# Fitting a helical minibinder to thioredoxin

How does a small protein grip a surface where greasy side chains lie among charges and exposed backbone? Covering the greasy parts is favorable, but polar groups that lose their water need new partners. Our target, thioredoxin from Megasphaera, poses this problem to an 82-residue minibinder. All structures and changes in binding here are computed, not measured.

Target: MAVVSIDSDADFSVKVLRQPGIVIADFWAPWCEPCKMVHSEISQAAANFGDAVKVVRINVDTMRNVAEKYEIMAVPTLLFFKDGKPLKRIIGYASQAEISKFLASVVAENKAAGFDNKNIGMI

Starting binder: NKKEEKFEKLMEKIFKKLYKELAKEEGIDLKEYPVDMVYSILGLFFIRFRKNPPETEESMENKIRKNLRKFFKQLKEQKKQQ

Folding the sequences together gives this model.
Amino acid sequence: MAVVSIDSDADFSVKVLRQPGIVIADFWAPWCEPCKMVHSEISQAAANFGDAVKVVRINVDTMRNVAEKYEIMAVPTLLFFKDGKPLKRIIGYASQAEISKFLASVVAENKAAGFDNKNIGMI
Amino acid sequence: NKKEEKFEKLMEKIFKKLYKELAKEEGIDLKEYPVDMVYSILGLFFIRFRKNPPETEESMENKIRKNLRKFFKQLKEQKKQQ
């Protein structure tokens, strides 16, 4: 599992927009108490997916242009990207179970597109 | 800073009024959302408006209203995707 802080617009481009696969963008702020809990939930969920899922942390106080571009209106907010394209937004608290369920559905969809016979509900 | 404090108090007053009005208008049950999330919205308004503060109370109200409508639209989209 790799959790990385985004410190510039160029860094966001490299680590999110040009990052193949699944990236969870964790938008947070230092004044946001529940953001700490959500970060823990994200880390636990992502750990089950190894290198298939990357996690980045984006401080809305310092990364204002990115937060505005993606219309982040509250923290915590999670944006899920696949191959640099936004896929899903979760506003507010998100549990490990909720995050894992979505990640599993995205991973299963990739396998199904590749002729995987697990479509019969094993995931 | 008294100028910043006056600005923040006015913004908070307008925000609280509009948040309730727009949630009712949009059919959003505010009990479903924790108080901490509501205050994070206000915090983001403070950050975004500090560098380019609205010149008038009417302009501030219009900007707050526009952003709250976007937020409630996002909440509705999230509920549909559940």

The binder meets the target through helices 2 and 3. Each trial is compared with the parent sequence, the best design so far. Residues belong to the binder unless marked as the target's.

## Trial 1

Leu44 in helix 2 touches target Trp31, Val60, Met73 and Ala74, while Glu55 and Lys73 make no steady contact. Should we expect Leu44Val, Glu55Lys and Lys73Arg to improve the binder?

Yes, improvement is expected, and all three carry forward. Val44 keeps only target Met73 and Ala74, but Phe71 gains target Ala74 and Ile91. The smaller residue may let helix 3 settle closer, though its effect is not isolated.

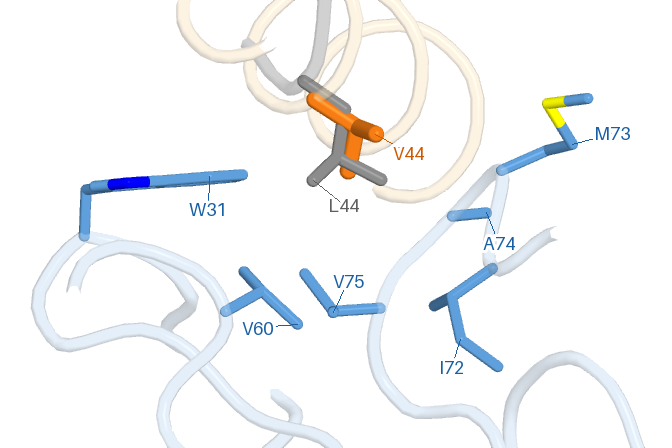
Leu44Val near target Trp31, Met73 and Ala74, with the old side chain gray, the new orange and the target blue. Throughout, dashed lines are the polar contacts of just the one model drawn; the text counts only contacts that most of the models share.

## Trial 2

Arg48 and Gln74 hydrogen-bond to the backbone of target Ile72 and Glu71, respectively. With Arg48Thr and Gln74His, is binding tighter, looser or the same?

Much looser, by prediction, and no reliable pose emerges. Lost backbone bonds are a plausible cause.

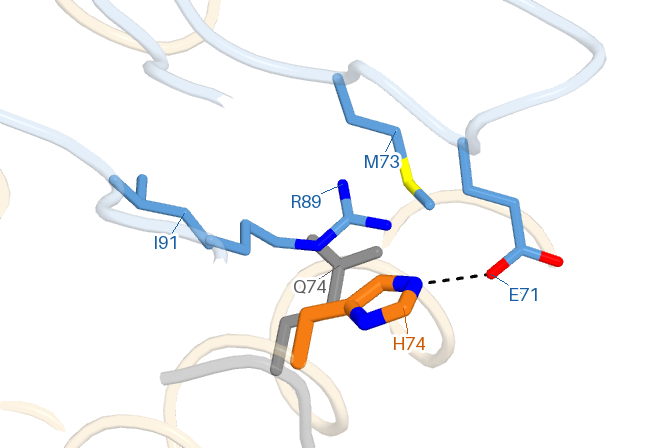
Gln74His near target Glu71, Arg89 and Ile91.

## Trial 3

Beside Arg48 and its backbone bond, Lys51 lies near the like-charged target Arg64. Do Arg48Asn and Lys51Glu weaken or strengthen the association?

They are predicted to weaken it greatly. Glu51 forms a salt bridge with target Arg64, but Asn48 only grazes that residue, and Ser40 loses its backbone bond to target Val75. The charge pair apparently cannot compensate.

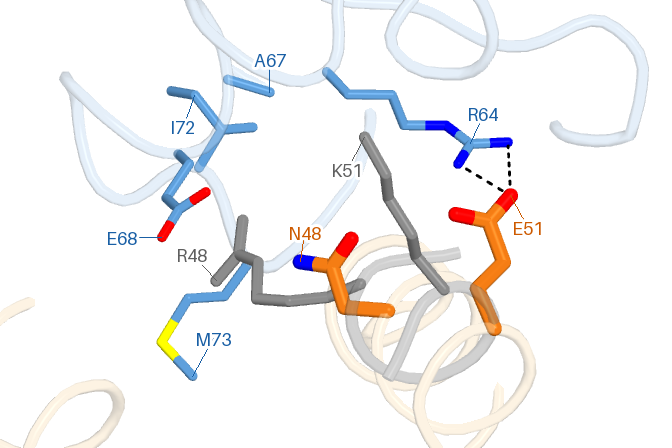
Arg48Asn and Lys51Glu near target Arg64 and Ile72.

## Trial 4

Ile41, Phe45 and Phe71 gather around target Met73 and Ala74, while Ile47 touches target Trp31, Asp61 and Arg64. Should Ile41Val, Phe45Tyr, Ile47Glu and Phe71Leu help?

No, expect a steep decline. Tyr45 gains a backbone bond to target Met73, but Glu47 keeps only target Trp31, and Met37 and Ser40 lose contacts. An acid near target Asp61 may be partly responsible.

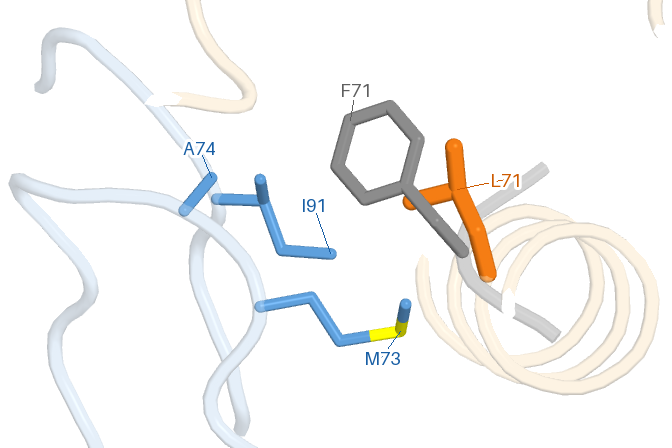
Phe71Leu near target Met73, Ala74 and Ile91.

## Trial 5

Pro34 sits in a binder loop with no lasting target contact. What is your verdict on Pro34Gly?

Predicted binding is tighter, and we keep the replacement. Glycine makes no steady contact either, but Arg48 gains a backbone bond to target Ala67, while Phe71 leaves target Ile91. A freer loop may let helix 2 adjust.

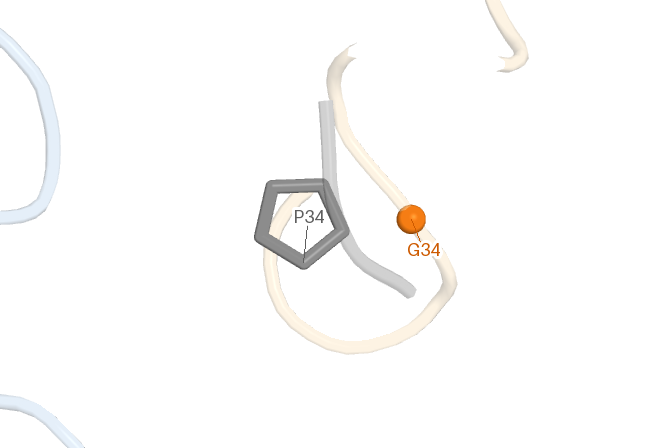
Pro34Gly, with no target residue near enough to draw.

## Trial 6

Met37 touches target Ile91, Val44 touches target Met73 and Ala74, and Ser40 and Arg48 bond to target backbone. Do Met37Glu, Ser40Met, Val44Leu and Arg48Phe weaken or strengthen the association?

They weaken it sharply in the model. The pose shifts, Glu37 has no steady partner and those bonds vanish. Helix 2 probably loses too many anchors at once.

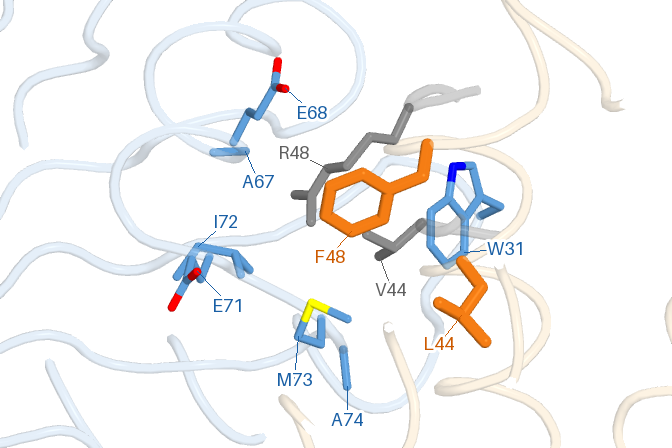
Arg48Phe and Val44Leu near target Trp31, Ile72 and Met73.

## Trial 7

Glu8 in helix 1 has no steady contact, and Ile41 now only brushes target Met73 and Ala74. Would Glu8Tyr and Ile41Val improve matters?

Yes, a gain is predicted, and both join the parent sequence. Their own contacts are unchanged, but Val44 gains target Trp31 and Val75, perhaps because trimming its neighbor makes room.

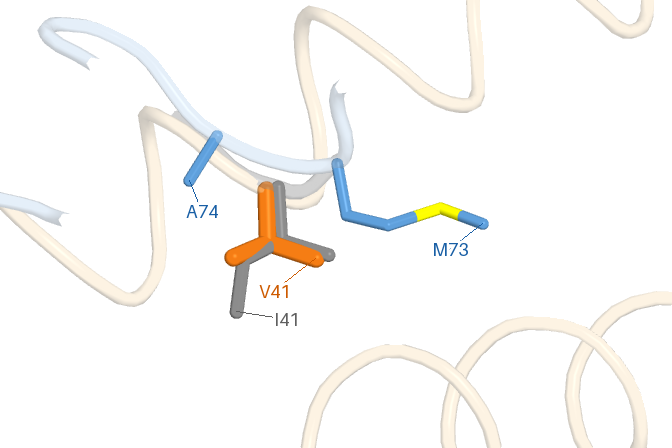
Ile41Val near target Met73 and Ala74.

## Trial 8

Leu75 in helix 3 rests against target Ile91. Is binding with Leu75Asn tighter, looser or unchanged?

Far looser, the prediction says. Asparagine is similar in size but polar, and scarcely reaches target Ile91. This lone replacement suggests that the spot needs hydrophobic cover.

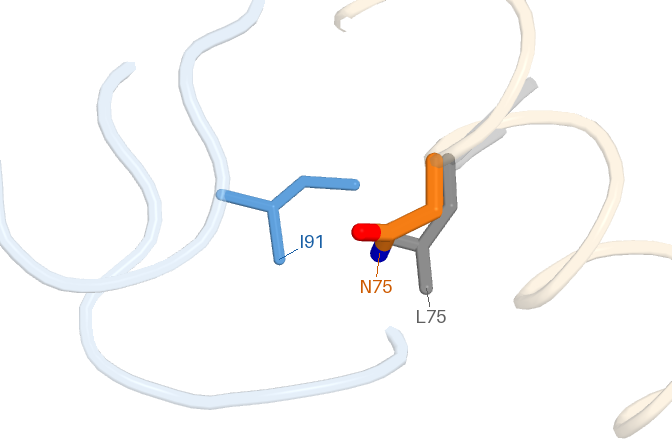
Leu75Asn beside target Ile91.

## Trial 9

Ile47 touches target Asp61 and Arg64, Lys70 forms a salt bridge with target Glu71, Phe71 meets target Met73, and Phe72 has no steady partner. Should we expect improvement from Ile47Arg, Lys70Ile, Phe71Leu and Phe72Tyr?

Yes, and with that predicted gain all four carry forward. Arg47 lies against target Trp31 and makes a backbone hydrogen bond with target Arg64. Ile70, Leu71 and Asn67 touch target Met73, while Tyr72 stays uninvolved. Better packing around the methionine may outweigh the lost salt bridge.

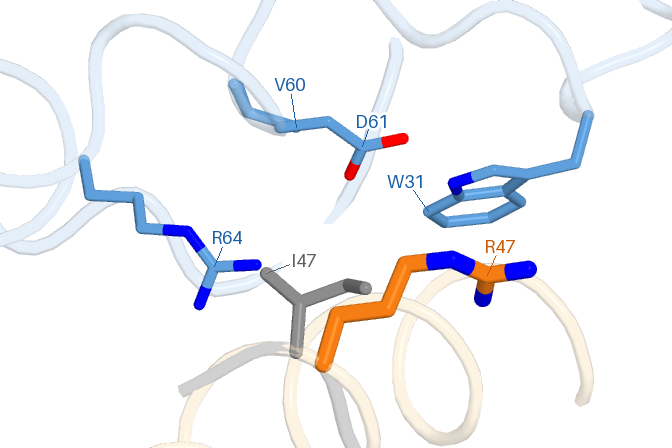
Ile47Arg near target Trp31, Asp61 and Arg64.

## Trial 10

Val44 and Arg47 share target Trp31, Leu71 touches target Met73, and Arg73 has no steady contact. Does reverting through Val44Leu, Arg47Ile, Leu71Phe and Arg73Lys weaken or strengthen the association?

It weakens the computed association. Ile47 and Phe71 add contacts, but Leu44 trades target Trp31 and Val75 for target Val60 and Ile72, possibly a poorer fit.

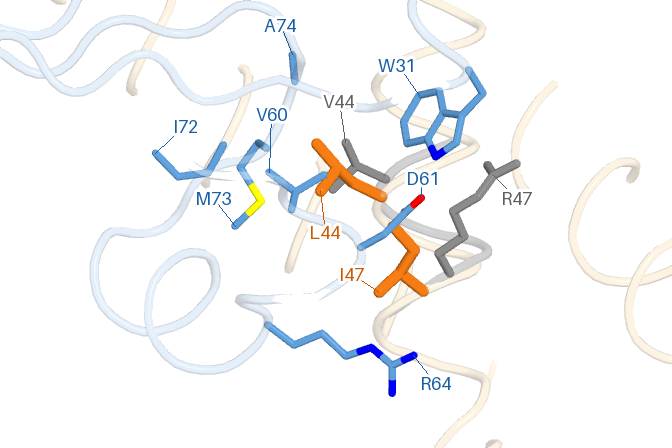
Val44Leu and Arg47Ile near target Trp31, Val60 and Met73.

## Trial 11

Val44 reaches target Val75, and Arg47 touches target Trp31 and Arg64. How do you judge Val44Leu with Arg47Lys?

Modelled binding is looser. Lys47 gains a salt bridge with target Asp61, yet Leu44 again misses target Val75. The repetition points toward valine at 44, although leucine is never tested alone.

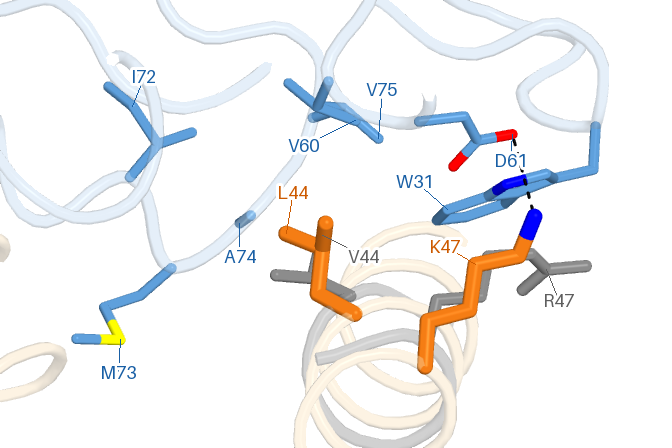
Val44Leu and Arg47Lys near target Trp31, Asp61 and Val75.

## Trial 12

Val41 skims target Met73 and Ala74, and Leu71 leans on that methionine. Do Val41Leu and Leu71Gln weaken or strengthen the association?

A large weakening is predicted. Both new residues touch target Met73, but Val44 loses target Val75. Bulk at 41 may displace helix 2, and an amide may suit the methionine poorly.

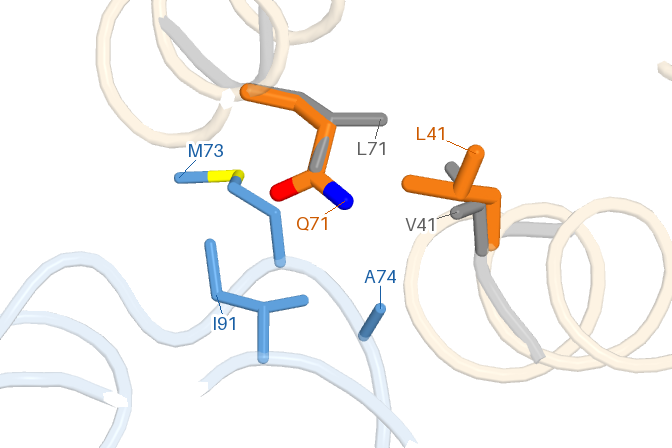
Leu71Gln and Val41Leu near target Met73 and Ala74.

## Trial 13

Arg47 lies on target Trp31, while Arg48 touches target Glu68 and bonds to the backbone of target Ile72. Should Arg47Ile and Arg48Phe improve the binder?

No, expect no meaningful change, so the parent sequence stays. Ile47 adds target Val60 and Asp61, and Phe48 spreads across target Arg64, Ala67, Glu68, Ile72 and Met73. Broader packing seems to offset the lost hydrogen bonds.

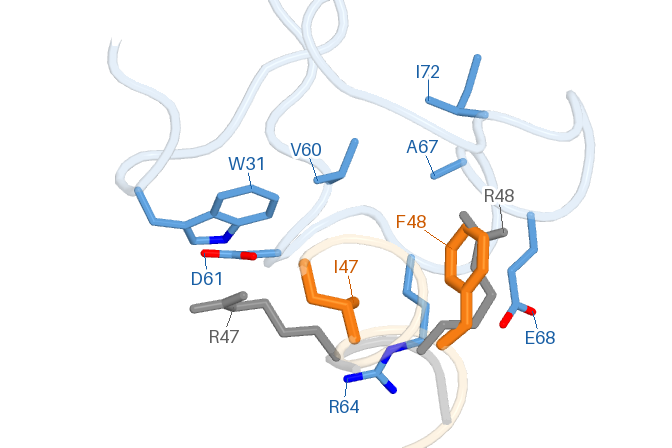
Arg48Phe and Arg47Ile near target Trp31, Arg64 and Ile72.

## Trial 14

Ser40 bonds to the backbone of target Val75, Arg47 and Lys51 neighbor target Arg64, and Leu71 touches target Met73. Is binding tighter, looser or the same with Ser40Lys, Arg47Glu, Lys51Gly and Leu71Trp?

Much looser in the model. Lys40 gives up the bond and lies on target Trp31, Cys32 and Pro34. Glu47 pairs with target Arg64 but approaches the like-charged target Asp61. Both the lost bond and the repulsion could contribute.

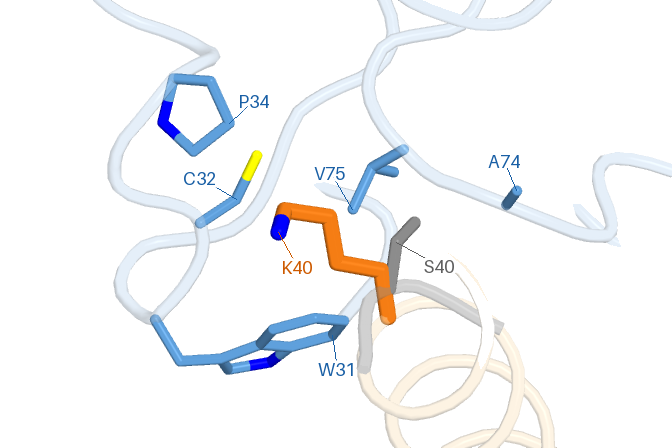
Ser40Lys near target Trp31, Pro34 and Val75.

## Trial 15

Gln74 and Gln78 bond to the backbone of target Glu71 and Ile91, respectively, while Arg47 and Lys51 sit by target Arg64. Do Arg47Leu, Lys51His, Gln74Tyr and Gln78Val weaken or strengthen the association?

Severe weakening is predicted, with no dependable pose to inspect. Removing both glutamine amides may unfasten helix 3.

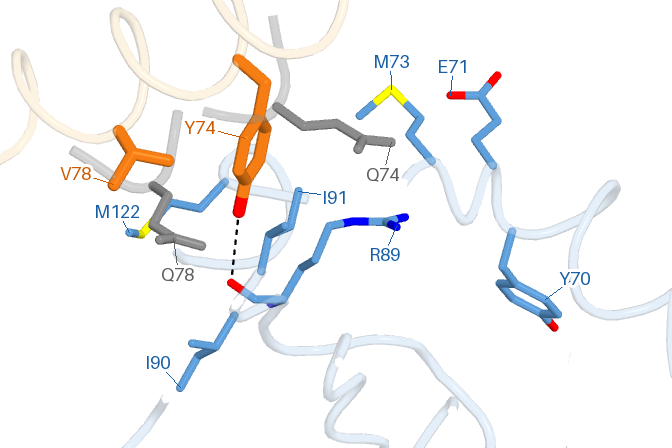
Gln74Tyr and Gln78Val near target Glu71, Arg89 and Ile91.

## Trial 16

Take the same backbone-bonding glutamines, of which Gln74 also touches target Arg89 and Ile91. Would Gln74Arg and Gln78Asp help?

No, expect a decline. Asp78 preserves its bond, but Arg74 exchanges its own for a salt bridge with target Glu71. It also sits beside target Arg89, where repulsion probably erodes the benefit.

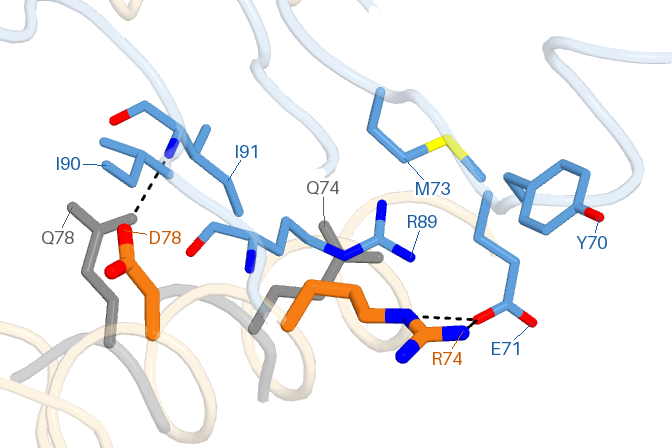
Gln74Arg and Gln78Asp near target Glu71, Arg89 and Ile91.

## Trial 17

Met37, Gln74 and Leu75 all touch target Ile91. What is the verdict on Met37Tyr, Gln74Tyr and Leu75Trp?

Far looser binding is predicted, and the binder cannot be placed with confidence. Three aromatic side chains may overcrowd this patch.

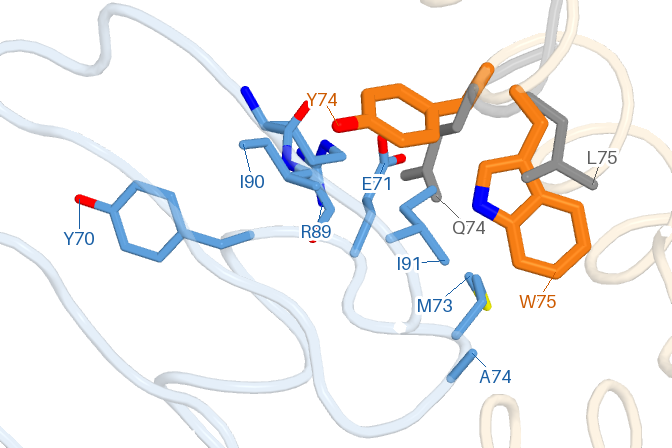
Gln74Tyr and Leu75Trp, overlaid on the parent's pose, near target Met73, Arg89 and Ile91.

## Trial 18

Val41 grazes target Met73 and Ala74, Lys51 neighbors target Arg64, and Gln74 holds the backbone of target Glu71. Do Val41Ala, Lys51Asp and Gln74Ala weaken or strengthen the association?

They greatly weaken it in the prediction, leaving the pose uncertain. Alanine's side chain cannot hydrogen-bond, so position 74 is again a suspect, though not the only one.

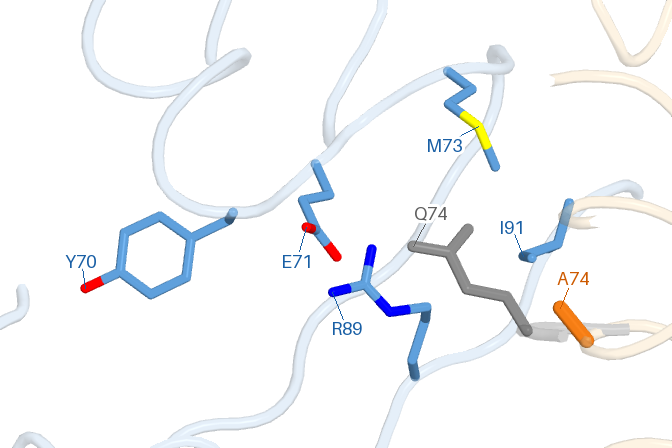
Gln74Ala near target Glu71, Arg89 and Ile91.

## Trial 19

Ile70 lies against target Glu71 and Met73. Should we expect Ile70Phe to improve the binder?

No, expect a large decline. Phe70 keeps target Met73 but loses target Glu71, while Val41 and Gln78 gain contacts. The ring may fit poorly, but the contacts do not explain so large a drop.

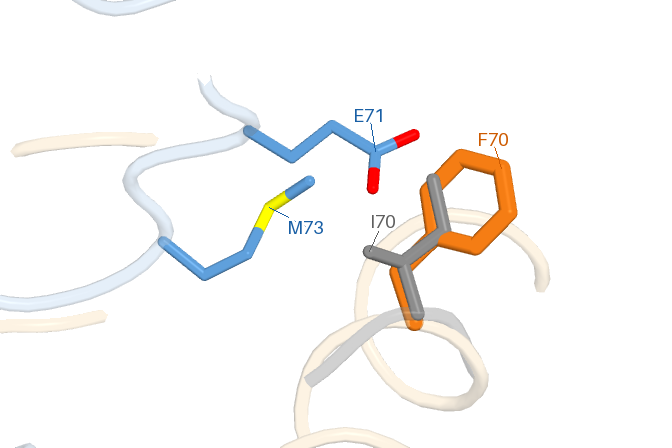
Ile70Phe near target Glu71 and Met73.

## What does this target want?

The best design comes from trial 9 and includes the replacements of trials 1, 5 and 7. It has a confidently modelled interface and is predicted to bind far better than the start.

Final binder: NKKEEKFYKLMEKIFKKLYKELAKEEGIDLKEYGVDMVYSVLGVFFRRFRKNPPKTEESMENKIRKNLRILYRQLKEQKKQQ

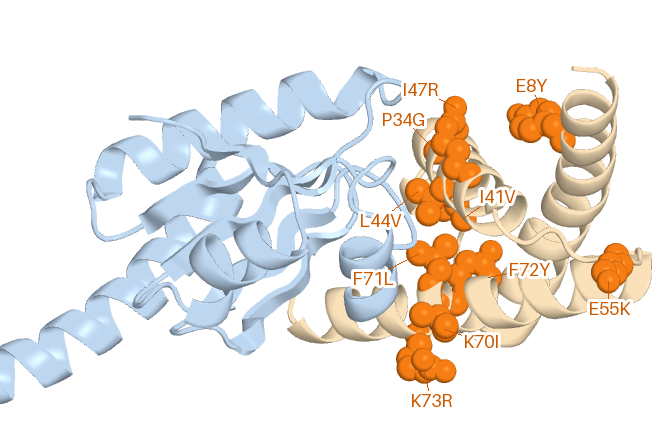
The final complex, with the target pale blue, the binder pale orange and side chains that differ from the start as orange spheres.

The predictions favor moderately sized hydrophobic side chains: Val44 among target Trp31, Met73, Ala74 and Val75, a small Val41 nearby, Ile70 and Leu71 on target Met73, and Met37 and Leu75 on target Ile91. Around these they favor polar side chains that bond to target backbone, namely Ser40, Gln74 and Gln78, along with glycine at loop position 34. Positions 47 and 48 do about equally well as two arginines or as isoleucine and phenylalanine.

They disfavor polar asparagine at 75 and a phenyl ring at 70. Less certainly, since these replacements come in groups, they disfavor bulk at 40, 41 and 44, an acid at 47, and losing Gln74. New salt bridges appear only in variants that fare worse, so the predictions favor protecting fit and backbone bonds ahead of pairing charges.